A phenylalanine on one of the target's helices sat at the heart of this site, ringed by nonpolar side chains from a nanobody. The target was restriction endonuclease subunit S from Bacillota. Every structure and binding outcome here was computed, and none was measured.

Target sequence: MSEVTTCFDNLRVPVTASDRVPGKIPYYGANGIQDYVSGYTHSGEFVLIAEDGANDLNDYPIQYVNGAIWVNNHAHVIAGYKEKLENKFLSYSLKTVKMSTFIVGSGRSKLNLKALLEIPISMPNHDEQCCIGKFIETIDKTITLHQ

Starting nanobody: QVQLVESGGGPVEAGGSLRLSCAASGRTSNILMMAWFRQAPGKEREFLSVLQWSDGRTSIADSVKGRFTMSRDPAKITVYLQMNGLKPEDTAVYYCAALGLPTGNDPYYYGLKLDWGQGTQVTVSS

The predicted pose of the binder on its target:
Amino acid sequence: MSEVTTCFDNLRVPVTASDRVPGKIPYYGANGIQDYVSGYTHSGEFVLIAEDGANDLNDYPIQYVNGAIWVNNHAHVIAGYKEKLENKFLSYSLKTVKMSTFIVGSGRSKLNLKALLEIPISMPNHDEQCCIGKFIETIDKTITLHQ
Amino acid sequence: QVQLVESGGGPVEAGGSLRLSCAASGRTSNILMMAWFRQAPGKEREFLSVLQWSDGRTSIADSVKGRFTMSRDPAKITVYLQMNGLKPEDTAVYYCAALGLPTGNDPYYYGLKLDWGQGTQVTVSS
């Protein structure tokens, strides 16, 4: 993964709830949106993966995002290189991973950036990646309309 | 890595019924879900239904809800599309798809693989 991804963790800014300025931009932590704020830390297409504080290691927190977002220091922010790694495919592929095998050691659940970037993801050609992303997005959209 | 063979297509009169089958072979232990699509001439491939392999739960596209039903035989690794009340606009090539893990024998490779069948023609006459 490391040869085809860019990491944007350096742009993350944690803000305590009492210090947040309300707005329309989603504020992301480890497990997804925690709040809505004014301003953003990142703008573009990204995949967010919990670094620490994941609620469920068997349903690991991974989000595909496209737009302006605010991210704290509890989620990694990555994106695939254009025409090398499609970001919807990346997000769905990461959901197939048993993340407990990459979280080591202590009493806290932490997926460090090195471990994340070394996960062995099978990478078909870019066209097939796009087809897989489209396939899942089509099915997910249909399913959500029924629930 | 998974081979899919559709069958059961053919000519049918409007108002009639057909049951399509899609048998999976190869690395079938890695299948996460199977789906039916169709493609009419000059149109994009249209989603019809999906079945989640772990529990057999299905979802049906609104355009065919009430007329089409998806089911499976897990012993034969086969899914079915029961099509009732067929109309001329249902004329298309019907495709089976399987979404699964890329390798069944390599626990260090994660990701997704999508496999398609070659399709079966359904022709509904008025």

Numbering runs sequentially along each chain, not by an antibody scheme. That phenylalanine was Phe135, and around it lay the binder's Ala35, Phe37, Ala97, Leu99 and Leu114. Further along the interface, the binder's CDR3 loop paired its backbone with target Pro120 and Ser122. Each mutant was made from the best design so far, the template.

## Mutant 1

Tyr110Phe and Leu114Val, both in CDR3, sent computed binding sharply down. Tyr110 had rested against target Val97, Phe102 and Pro120, and Leu114 against Ile132 and Phe135. The mutant could not be placed reliably, so the cost may have come from the missing hydroxyl, valine's shorter reach, or both.

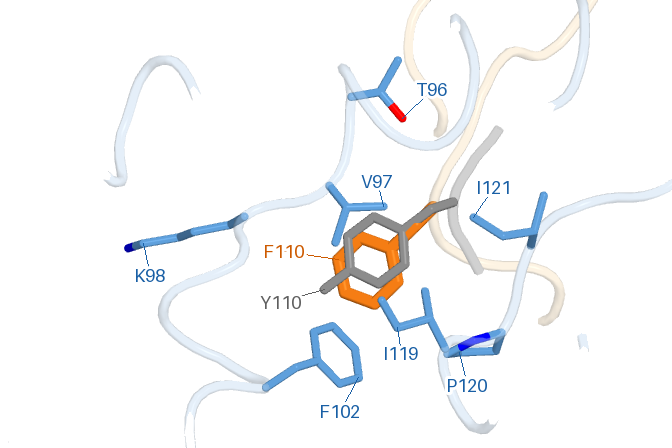
Tyr110Phe near target Val97, Phe102 and Pro120, with the old side chain gray, the new one orange and the target blue. Throughout, dashed lines are the polar contacts of just the one model drawn; only those that persist from model to model count as bonds in the text.

## Mutant 2

Ala97Ser, Tyr108Ser, Tyr110Ile and Leu112Gly were predicted to destabilize the complex severely, and no dependable pose emerged. Leu112 had nestled among target Tyr92, Ser93, Thr96 and Ile132. Removing that side chain and two aromatic rings plausibly stripped CDR3 of much of its packing surface.

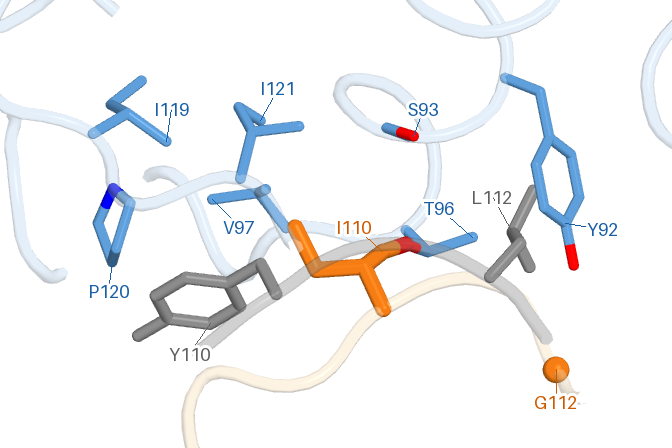
Tyr110Ile and Leu112Gly beside target Tyr92, Thr96, Val97 and Pro120.

## Mutant 3

With Gln52Arg in CDR2 and Ala97Asp in CDR3, computed binding was essentially unchanged, and the template stayed. Gln52 had only grazed target Ile143, and arginine found no lasting partner. Aspartate lay against Phe135 as alanine had, its charge apparently tolerated.

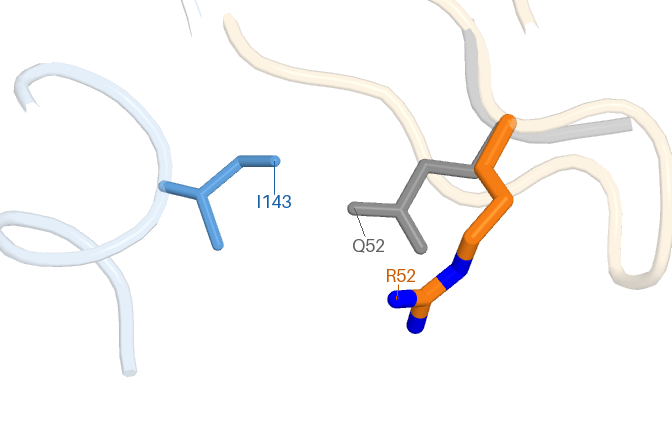
Gln52Arg near target Ile143.

## Mutant 4

Ala35Gly, Tyr108Phe, Tyr110Phe and Gly111Ala were predicted to impair binding. The nanobody shifted: Phe108 settled on target Thr101 and Phe102, while Phe110 moved to Thr96, giving up the backbone pairing with Pro120 and Ser122. Position 111 lost its hydrogen bond to Thr96, and Gly35 in CDR1 scarcely reached Phe135. Modest changes together seemed to put CDR3 out of register.

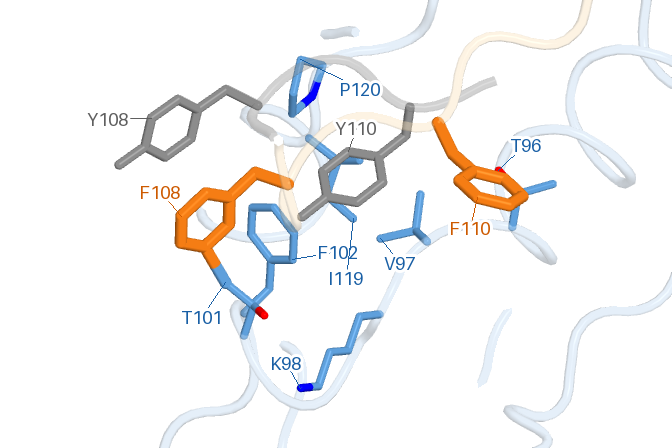
Tyr110Phe and Tyr108Phe with target Thr96, Thr101, Phe102 and Pro120.

## Mutant 5

Computed binding fell steeply with Ala35Ser, Tyr108Phe, Tyr110Asn and Leu112Phe. Polar side chains replaced those that had packed against target Phe135 and Val97, perhaps a poor match for nonpolar surfaces. With no trustworthy pose, the effects could not be separated.

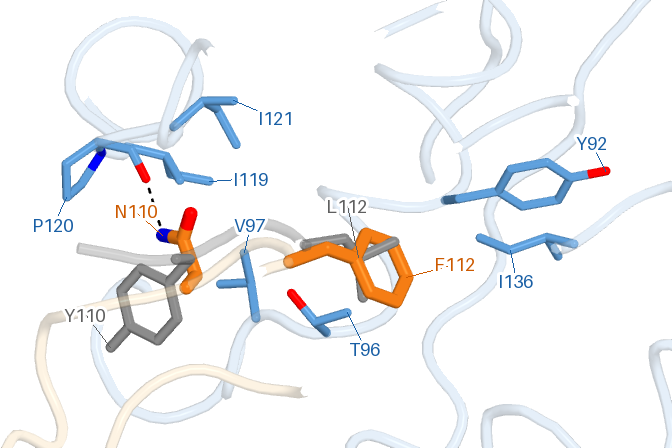
Tyr110Asn and Leu112Phe near target Tyr92, Val97, Pro120 and Ile136.

## Mutant 6

Val50Ile, Pro102Leu, Leu112Asn and Lys113Arg were predicted to impair binding badly, leaving the pose uncertain. In the template, Val50 touched target Ile139, Pro102 touched Ser122, and Lys113 formed a salt bridge with Glu128. Any of these could have suffered, and asparagine's amide probably ill suited leucine's largely nonpolar pocket.

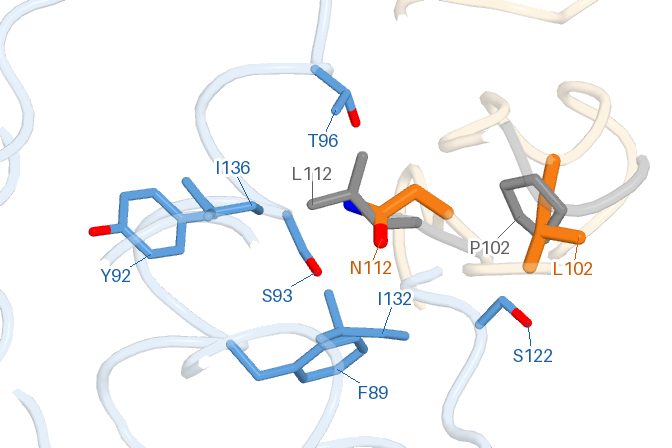
Leu112Asn and Pro102Leu laid onto the template's pose, with target Tyr92, Ser122 and Ile132.

## Mutant 7

Ser59Gly in CDR2 and Gly111Leu in CDR3 lowered computed binding. Leu111 leaned on target Ser122, the backbone hydrogen bond to Thr96 disappeared, and the nanobody shifted. Alanine here had accompanied a similar shift, suggesting that the original arrangement left little room for a side chain.

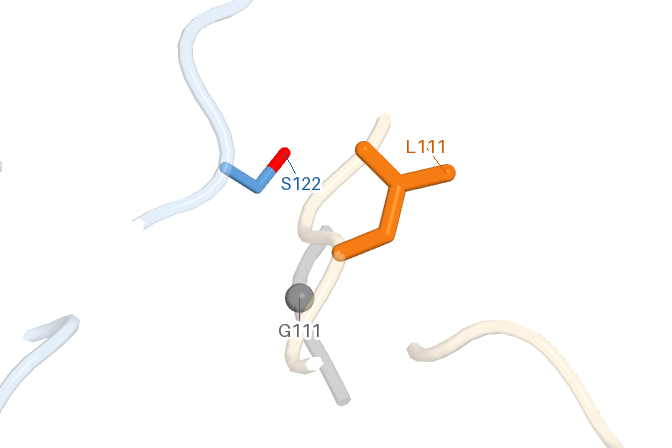
Gly111Leu beside target Ser122, with the template laid onto the new pose.

## Mutant 8

The pair Leu99Lys and Leu114Trp was predicted to destabilize the complex. Both leucines had pressed on target Phe135. In the different pose that resulted, lysine only brushed Tyr92 and Ile132, while tryptophan hydrogen-bonded to Glu128. A charge, a bulky double ring, or both may have disrupted the hydrophobic cluster.

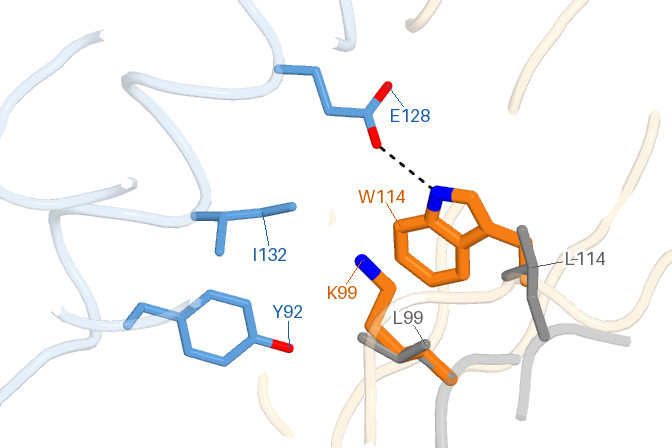
Leu114Trp and Leu99Lys with target Tyr92, Glu128 and Ile132, the template laid onto the new pose.

## Mutant 9

Tyr109Gln and Leu112Phe raised computed binding, and both entered the template. Phe112 kept leucine's neighbours, reached target Ile136 as well, and made a backbone hydrogen bond to Ser122. Gln109 packed against Ser122, which tyrosine had only skimmed. The ring probably filled the pocket more fully, outweighing a few contacts lost elsewhere, though neither replacement was tested alone. Mutant 5 had also carried Leu112Phe, so its trouble likely involved the accompanying replacements.

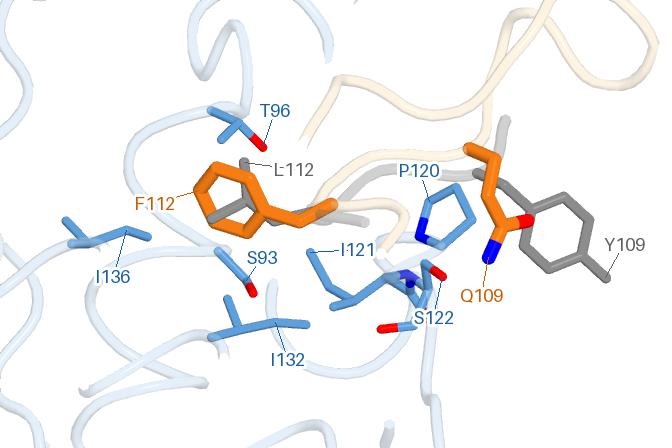
Leu112Phe and Tyr109Gln among target Thr96, Ser122, Ile132 and Ile136.

## Mutant 10

Gln52Lys, Gly100Ser, Thr103Ser and Leu114Phe were predicted to stabilize the complex, and all were carried forward. Lys52 retained contact with target Ile139 and added a salt bridge to Asp140, which arginine had not made on the earlier template. Phe114 added Cys131 to leucine's contacts with Glu128, Ile132 and Phe135. The serines made little or no contact, so the charge pair and broader packing were the likelier contributors.

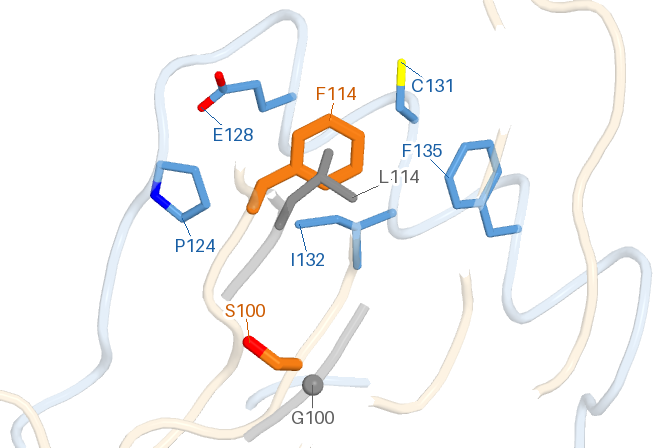
Leu114Phe and Gly100Ser with target Glu128, Cys131, Ile132 and Phe135.

## Mutant 11

After Tyr108Trp and Tyr110Asn, computed binding dropped far below the template's. Tyr108 had by now spread along target Pro120, Ile121 and Ser122, whereas tryptophan held only Pro120. Asn110 still hydrogen-bonded to that loop but no longer packed against Phe102 or Pro120, and Gln109 lost a backbone bond to Pro120. Polar contacts seemed a poor substitute for the tyrosines' fit.

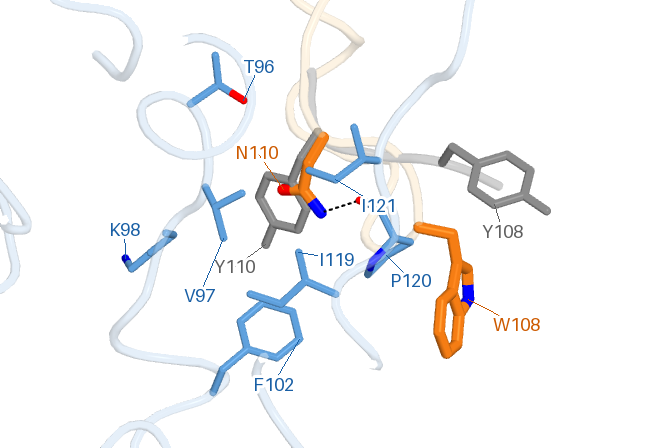
Tyr110Asn and Tyr108Trp near target Val97, Phe102, Pro120 and Ile121.

## Mutant 12

Trp53Leu in CDR2 and Gly104Pro in CDR3 were predicted to improve binding, giving a new template. Position 53 had no lasting target contact before or after, and proline lost glycine's faint touch on target Gln147. The contacts did not explain the gain, though proline may have stiffened the loop.

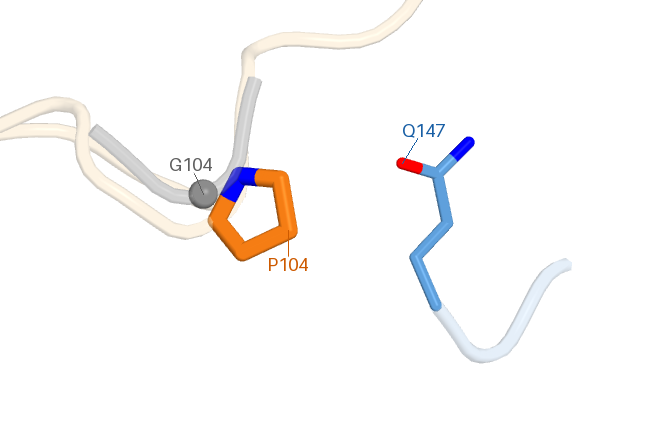
Gly104Pro near target Gln147.

## Mutant 13

Ala35Tyr, Val50Tyr, Ser59Ala and Phe112Val were predicted to destabilize the complex greatly, and no credible pose was found. Ala35 and Val50 had sat against target Phe135, where tyrosines may have been too large. Valine, conversely, was probably too small for the pocket that Phe112 filled among target Phe89, Tyr92, Ile132 and Ile136.

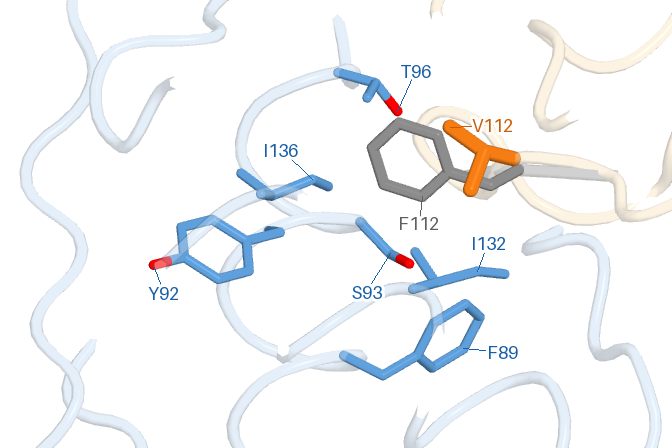
Phe112Val laid onto the template's pose, among target Phe89, Tyr92, Ile132 and Ile136.

## Mutant 14

Leu51Gln and Leu101Gly drove computed binding far down. Neither residue at 51 engaged the target, and Leu101 had merely brushed target Thr96, so their contacts explained little. Gln109 again lost its backbone bond to Pro120, hinting at an indirect effect on the nanobody's shape.

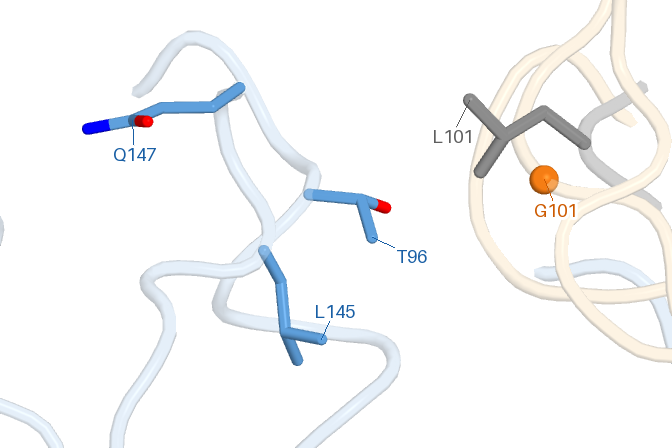
Leu101Gly with target Thr96, Leu145 and Gln147.

## Mutant 15

Leu101Arg with Tyr108Ser was predicted to impair binding heavily. Arginine found no steady partner, and serine kept only a glancing contact with target Pro120. Gln109 lost its backbone bond, while Phe112 lost target Phe89 and Ser93, as though loosening had spread along CDR3.

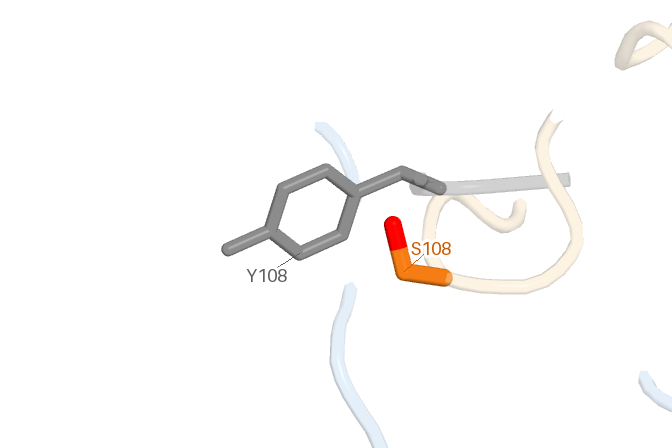
Tyr108Ser, with the template laid onto the new pose.

## Mutant 16

Computed binding plunged with Leu101Tyr and Phe114Tyr, and the complex could not be modelled with confidence. Phe114 had fitted among target Pro124, Glu128, Cys131, Ile132 and Phe135, where burying a hydroxyl could be costly. Yet every mutant replacing Leu101 had fared badly, so either change might have been responsible.

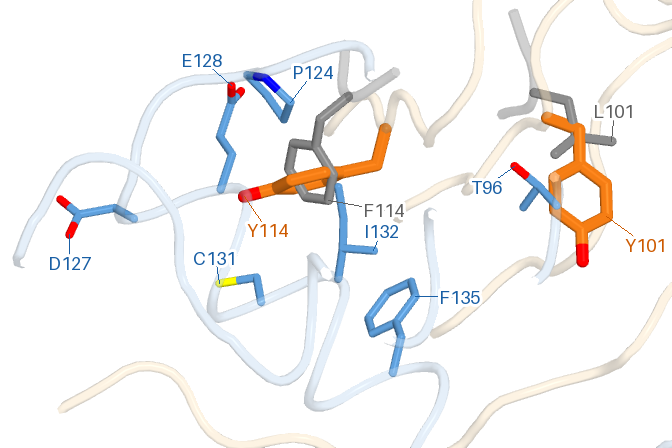
Phe114Tyr and Leu101Tyr with target Thr96, Pro124, Cys131 and Phe135.

## What the target favored

Mutant 12 was the best design overall, with a confidently modelled interface and predicted binding far above the start. It carried Gln52Lys, Trp53Leu, Gly100Ser, Thr103Ser, Gly104Pro, Tyr109Gln, Leu112Phe and Leu114Phe.

Final nanobody: QVQLVESGGGPVEAGGSLRLSCAASGRTSNILMMAWFRQAPGKEREFLSVLKLSDGRTSIADSVKGRFTMSRDPAKITVYLQMNGLKPEDTAVYYCAALSLPSPNDPYQYGFKFDWGQGTQVTVSS

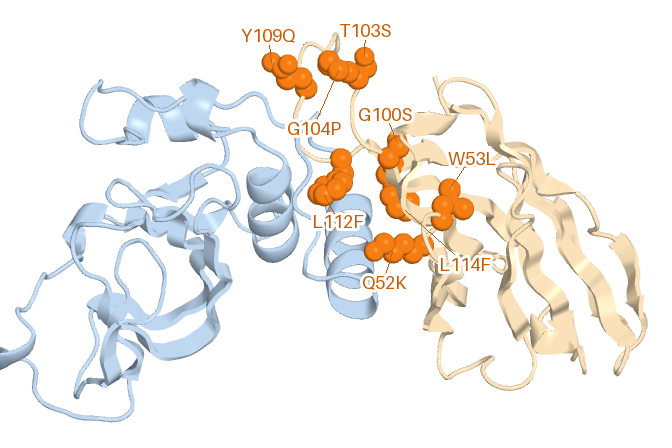
The final complex, with the target pale blue, the binder pale orange and the side chains changed from the start as orange spheres.

The predictions favored hydrophobic cover for the target's helices: phenylalanine at binder position 112 in the pocket by Tyr92 and Ile136, another at 114 against Cys131 and Phe135, and compact Ala35 and Val50 joining framework Phe37 and Phe47 around Phe135. Beside that patch, lysine at 52 paired with target Asp140. Along the target's loop from Pro120 to Ser122, they favored tyrosines at 108 and 110 and backbone hydrogen bonds from 109, 110 and 112, with Gly111 bonding to nearby Thr96.

Because replacements always came in groups, the cautions remained inferences. The predictions argued against small or polar residues at 112, any side chain at 111, bulky rings at 35 and 50, lysine at 99, and valine, tryptophan or tyrosine at 114. They also argued for keeping Tyr108, Tyr110 and even Leu101, however lightly it touched the target.